A methionine on one of the target's helices lies at the heart of this binding site, with phenylalanines from the starting binder gathered around it. The target is a DUF1844 domain-containing protein from an Omnitrophica bacterium, possibly a single domain of it, and the binder is a helical minibinder of 78 residues.

Target sequence: MMDQENQKKVDENWKNQVNKEKKESVDSNDVYHQPTFSIFLSSLGMQAMIAMGKLENPLTKKSETNFEQARFLIDTLGVIEQKTRNNLNPEEKTLLEEYLYNLRMMYIELKKSTND

Starting binder: MTEEEREERAIALLRQMVEQGLGDEAQEVFLQLFLLYASVLASGDPSPSARRRARELRELLFEVIRKYPDAVEPFFSV

Backbone model:
């Protein structure tokens, strides 16, 4: 079980490191894209689409299906929905609801065509 | 306005934005393109019109990936 004193020290060191990097970014004109919950959700959704063969992997240029991975990613988004109830702004809530609806529908339709 | 007409208008607007250059909006436009693409596919509509919209949206998604790789990389690296 982690000591709260050690966790606070890590948190302070992290804040110091981030502040150092922000000062360096201002001087160098490097662009840093802040992570957001919407980007995180969208990454999972895109991976599920790739696993269902609905979007080719832009890094490999390959289109391979993995229905078990697709199901796992969709179920992961479902776990996220359960854990974030009443803690999402309206945009985040709508986005997550749309991903779950769309991905679940795609999975069901895909399984119907494979079970014929 | 029908849902199909609403989708067509959204696609036209997003295409115009990609053509004019996205700047700081590349992540938001990419997200909107992806949501719309997922919605068209989830509809299960086999019509030629739905297939054209899906193809166009897919092409726009990859155009944004090509033109703004740094902005869209976070969508593929988590």
């Amino acid at each position: 079980m982690m000591d709260q004193e050690n966790q606070k020290k890590v948190d302070e060191n992290w804040k110091n490191q981030v502040n150092k990097e922000k000062k360096e970014s201002v001087d160098s004109n490097d662009v840093y894209h802040q992570p957001t919950f919407s980007i995180f959700l969208s990454s999972l959704g895109m991976q599920a689409m790739i696993a269902m063969g609905k979007l080719e992997n832009p890094l490999t240029k390959k289109s391979e299906t993995n229905f078990e991975q697709a199901r796992f990613l969709i179920d992961t988004l479902g776990v996220i929905e359960q854990k974030t109830r009443n803690n999402l702004n309206p945009e985040e809530k709508t986005l997550l609801e749309e991903y779950l609806y769309n991905l679940r529908m795609m999975y069901i339709e895909l399984k119907k065509s494979t079970n014929d | 306005m029908t849902e199909e007409e609403r989708e067509e208008r959204a696609i036209a607007l997003l295409r115009q934005m990609v053509e004019q250059g996205l700047g700081d909006e590349a992540q938001e436009v990419f997200l909107q393109l992806f949501l719309l693409y997922a919605s068209v596919l989830a509809s299960g509509d086999p019509s030629p019109s739905a297939r054209r919209r899906a193809r166009e949206l897919r092409e726009l998604l990859f155009e944004v990936i090509r033109k703004y790789p740094d902005a869209v990389e976070p969508f593929f690296s988590v």

That methionine is the target's M46. All structures and binding effects here come from a model, and experiments might show something different. Each mutant is built on and compared with the reference, meaning the best design so far.

The first mutant combines S39R and P46K, and the predicted effect is positive. In the binder's second helix, S39 only grazes the target's N102, whereas arginine reaches the target's E98 and forms a salt bridge. Binder position 46, in a loop, has no lasting contact before or after. The charge pair is a plausible explanation, but the substitutions are not tested separately. Both enter the reference.

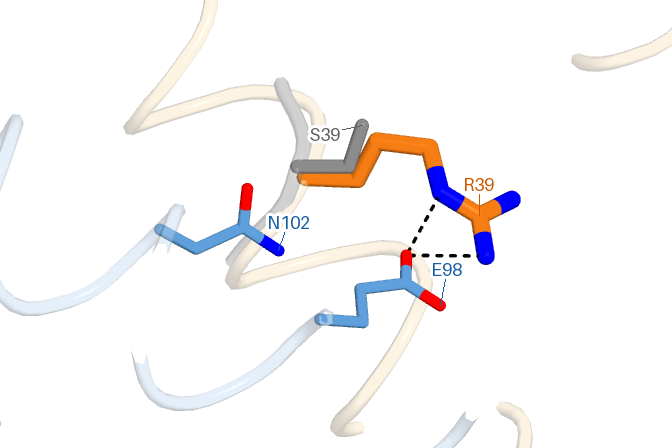
S39R beside the target's E98 and N102, with the old side chain gray, the new one orange and target residues blue. Here and below, any dashes link polar atoms that lie close in one sampled model; the description keeps to bonds found in a majority of the models.

With F34Y, computed binding goes down. This second-helix ring rests against the target's G45, M46, M49 and Y99. Tyrosine keeps that packing and adds hydrogen bonding to the backbone of G45 and M46, which may not repay the cost of burying a hydroxyl in such nonpolar surroundings.

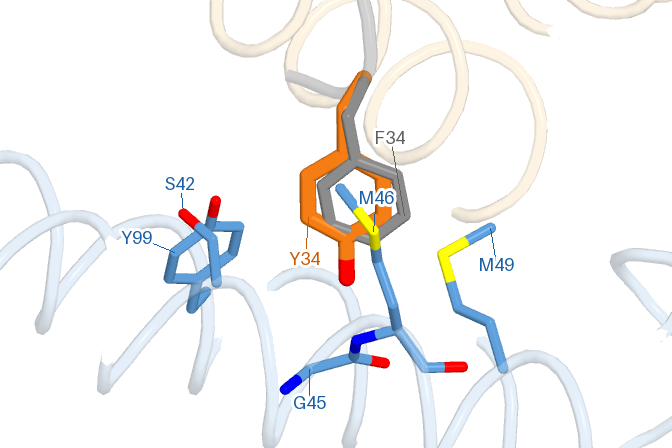
F34Y among the target's S42, G45, M46, M49 and Y99.

A mutant carrying L41I and F75Y is less likely to bind, by the model. At position 41, isoleucine retains the target's K54 and M106 and adds M49. In the fourth helix, Y75 keeps the target's I39, S43 and M46 but no longer packs against S42. Either substitution could be responsible.

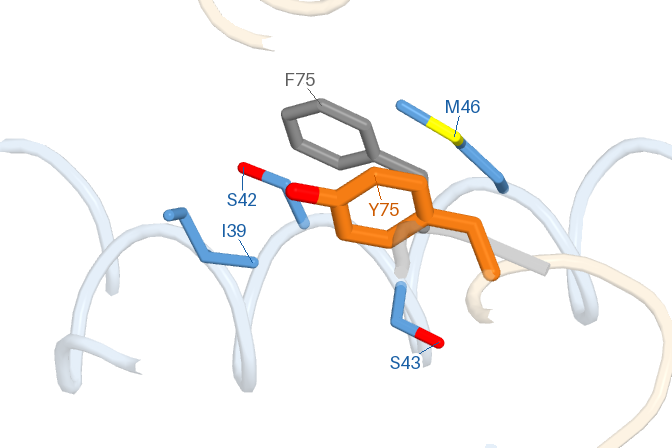
F75Y with the target's I39, S42, S43 and M46.

D70N is predicted to be neutral. The fourth-helix aspartate only brushes the target's H33, while asparagine hydrogen-bonds to the target's D30. A bond at the edge of an interface competes with water and may therefore add little. The reference keeps D70.

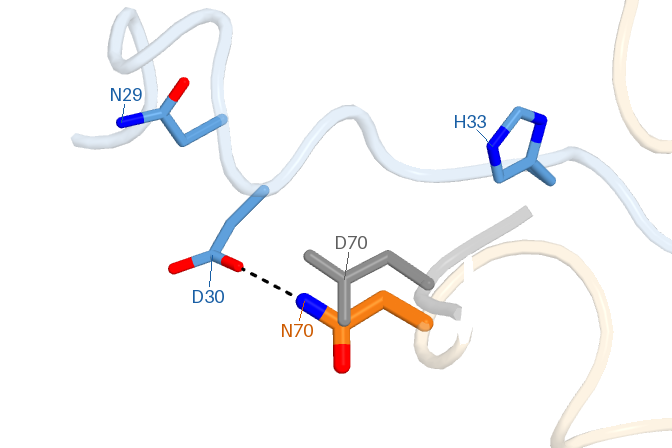
D70N near the target's N29, D30 and H33.

For F30M together with A42V, the predicted effect is negative. Both second-helix positions keep their target partners, M46 for position 30 and N102 and M106 for position 42. Elsewhere, the binder's Q27, A71 and V78 even gain packing. Losing a flat ring or crowding in a branched valine could be the cost, but the contacts do not settle it.

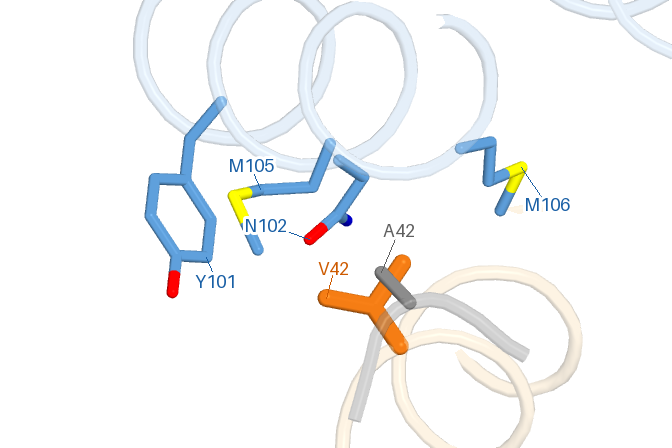
A42V facing the target's Y101, N102, M105 and M106.

D70G leaves computed binding about where it was. Glycine, like aspartate, makes only a glancing contact with the target's H33, which suggests that this side chain contributes little. It is not kept.

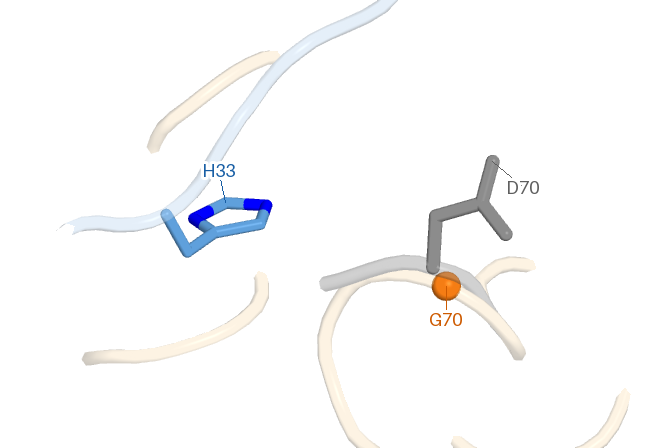
D70G next to the target's H33.

F62Y is predicted to be beneficial. From the third helix, F62 lies against L55, E56 and P58 in a target loop. Tyrosine gives up P58 but keeps the other partners and hydrogen-bonds to the backbone of E56. Loops often leave backbone groups free to pair, which may be why a hydroxyl suits this position better than position 34. Y62 joins the reference.

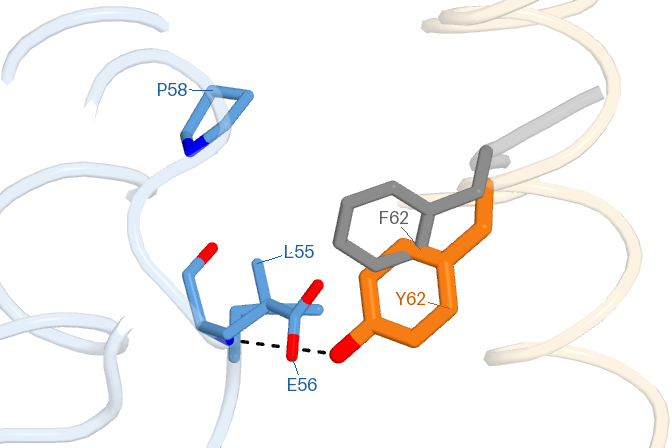
F62Y along the target's L55, E56 and P58.

Computed binding goes up with A42G. Alanine packs against the target's N102, while glycine just skims Y101, N102, M105 and M106. Glycine usually destabilizes a helix, but here removing a methyl group may let binder and target helices fit together more comfortably. G42 is carried forward.

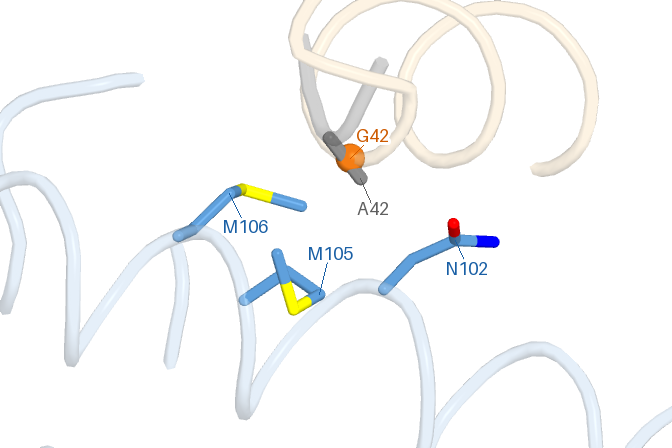
A42G opposite the target's N102, M105 and M106.

The predicted effect of F75K is roughly nil. Lysine loses the ring's packing on the target's I39, S42 and M46, along with the backbone hydrogen bond to S43, and the binder's F76 and V78 lose contacts too. New packing of the binder's L31 on the target's S38 and I39 may compensate, although the binder's E28 also nears the like-charged target residue E91. The reference retains F75.

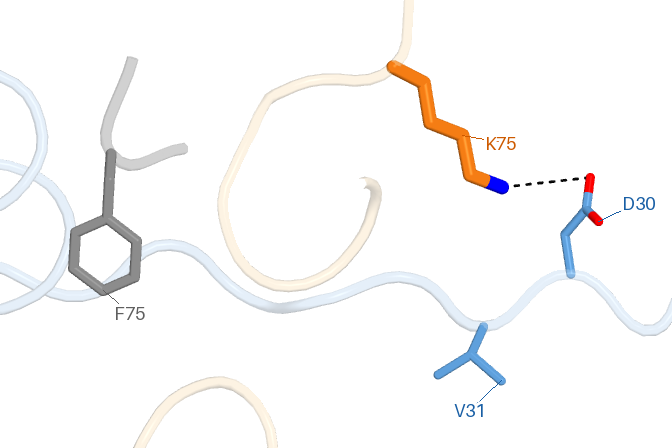
F75K, with the old binder laid onto the new pose and the target's D30 and V31 drawn.

D24N is predicted to be neutral and is left out. Neither side chain at this binder loop position holds a contact with the target, so removing the charge presumably matters little.

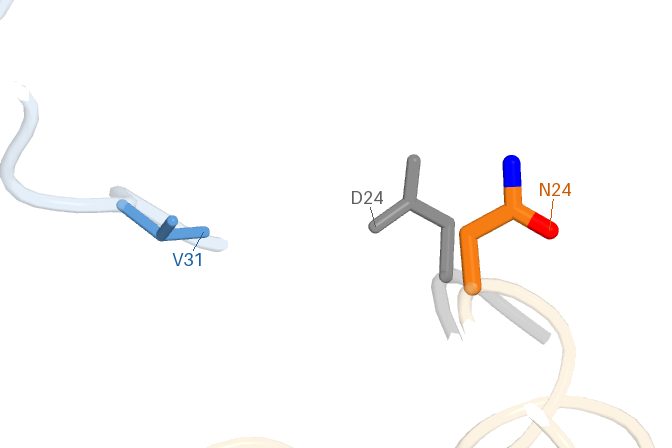
D24N and the target's V31.

With G42R, computed binding goes down sharply. Where glycine makes only light contact, arginine presses on the target's Y101 and N102 and hydrogen-bonds to N102. Meanwhile, the binder's K46 loses a salt bridge that it makes with the target's E109 in the reference. The likely problem is bulk, which also fits the preference for glycine over alanine and the result for the valine-containing mutant.

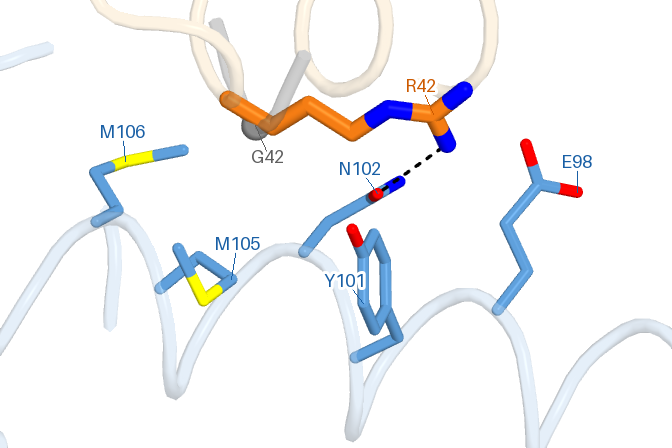
G42R amid the target's E98, Y101, N102, M105 and M106.

The L35I mutant is more likely to bind, by the model. Both isomers pack from the second helix onto the target's L95 and Y99, so the contacts do not explain the gain. Branching nearer the backbone may simply match this hydrophobic patch better. I35 becomes part of the reference.

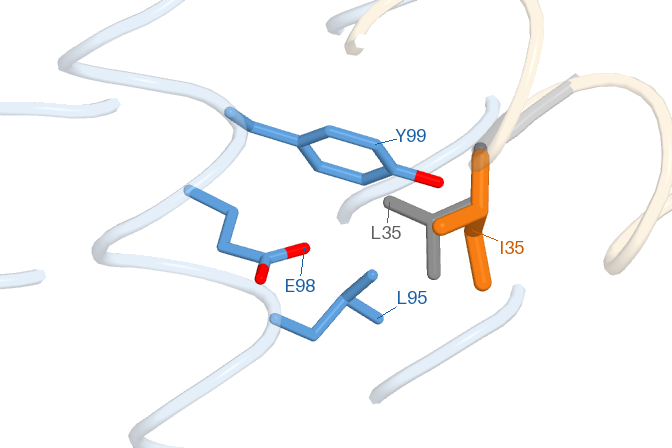
L35I against the target's L95, E98 and Y99.

Q27I makes no real difference to computed binding. In the second helix, glutamine lightly touches the target's H33 and I39. Isoleucine packs on H33, as the binder's P74 now does, but this patch seems too peripheral to matter. Q27 stays.

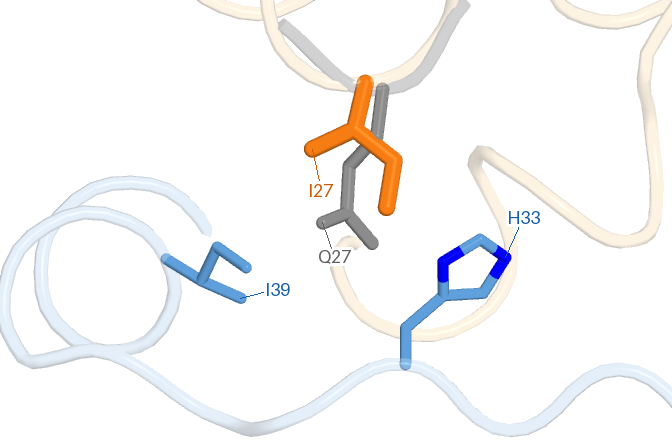
Q27I near the target's H33 and I39.

Pairing F30H with Y37F is predicted to be deleterious. Histidine still meets the target's M46, though with a more polar ring. F37 keeps the target's M49 and L55 but lacks the hydroxyl that bonds to the backbone of K54, and the binder's R58 now bonds there instead. The binder's I65 and F75 also lose packing. This mutant alone cannot apportion the loss.

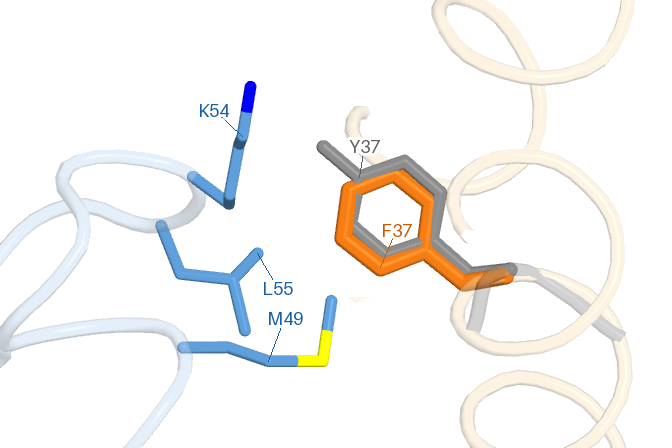
Y37F beside the target's M49, K54 and L55.

For V78I, the predicted effect is neutral. The binder's terminal valine grazes the target's S43 and Q47, whereas isoleucine packs on F40 and S43 and makes a backbone hydrogen bond to Q47. A chain end may be too mobile to profit from such contacts, and V78 remains.

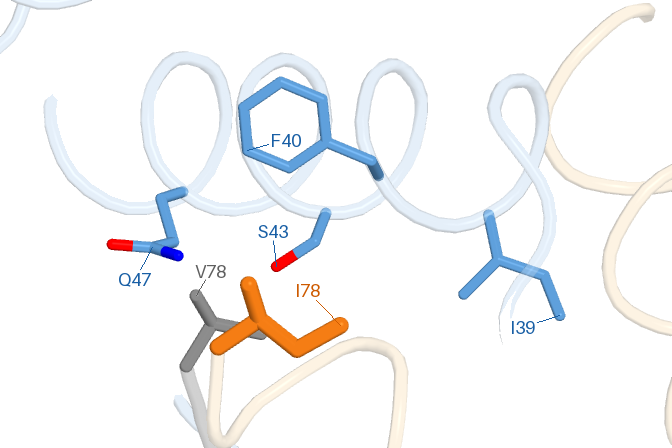
V78I with the target's I39, F40, S43 and Q47.

Computed binding goes down when R58E is combined with A71G. The binder's third-helix position 58 stays in marginal contact with the target's K54, with no salt bridge despite the new negative charge. Position 71 loses its slight contact with the target's H33. Glycine might loosen the fourth helix, but these small contact changes identify no clear cause.

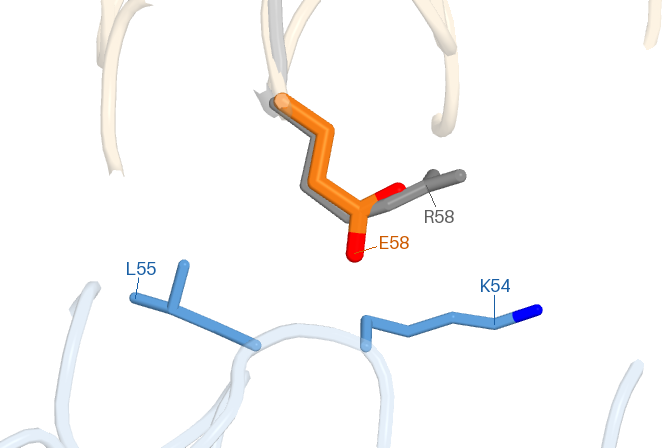
R58E near the target's K54 and L55.

F30H on its own has a negative predicted effect. Histidine still packs on the target's M46, and the binder's F34 gains contact with the target's S42. The methionine seems to prefer a large, nonpolar ring here, consistent with the F30M-containing mutant. Since F30H is enough to cause a decline, the effect of Y37F remains unknown.

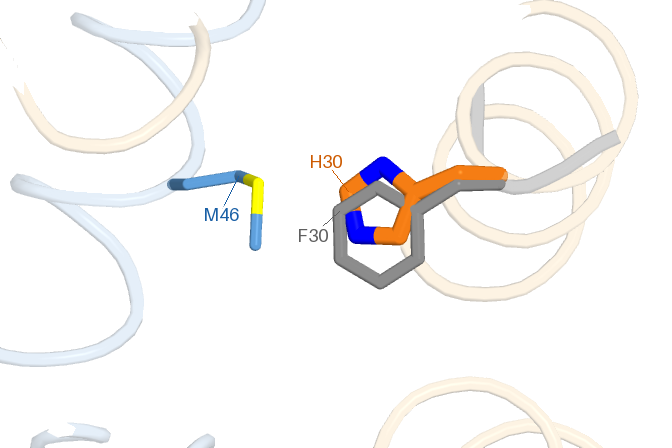
F30H against the target's M46.

F76K is predicted to be neutral. The fourth-helix phenylalanine covers the target's M46, I50 and P58, while lysine keeps only P58. The binder's I65 and F75 also lose packing, and F34 gains the target's S42. The contacts do not explain this tolerance, and the reference keeps F76.

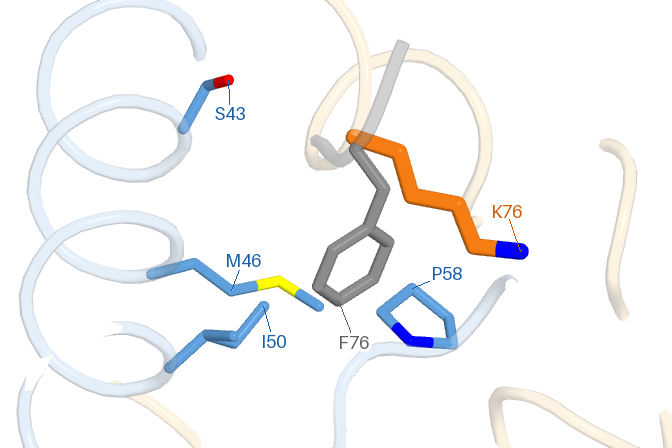
F76K with the target's S43, M46, I50 and P58.

The best design overall carries L35I, S39R, A42G, P46K and F62Y. By the model, it is far more likely to bind than the starting binder, and its interface is predicted with confidence.

Final binder: MTEEEREERAIALLRQMVEQGLGDEAQEVFLQLFILYARVLGSGDKSPSARRRARELRELLYEVIRKYPDAVEPFFSV

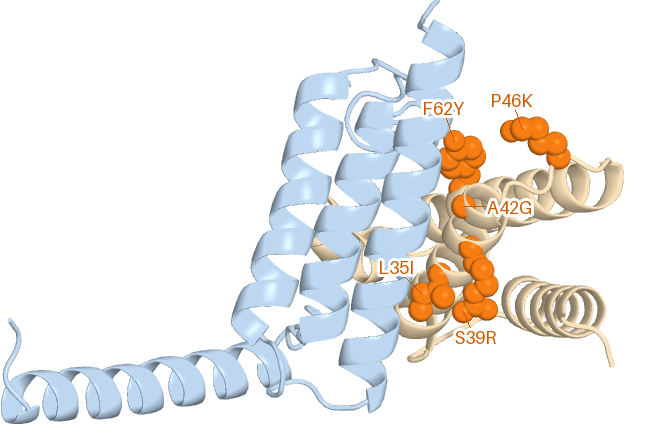
The final complex, with the target pale blue, the binder pale orange and side chains that differ from the start shown as orange spheres.

For this target, the predictions favor a hydrophobic center supplied by the binder's second helix: phenylalanines at 30 and 34 against the target's M46, and isoleucine at 35 against L95 and Y99. At binder position 42, facing the target's N102, they favor glycine. Around that center, tyrosine at 62 offers a hydrogen bond to the backbone of the target's E56. The binder's Y37 bonds similarly to K54, L41 packs on K54 and M106, and R39 pairs with E98, though none of these is tested alone.

The binder's F75 and F76 also cover the target's M46, yet each tolerates lysine individually, and the substitutions tried at 24, 27, 70 and 78 change little. The predictions argue against a more polar ring at 30 or 34 and, most strongly, a bulky side chain at 42, even when the new residue gains a hydrogen bond.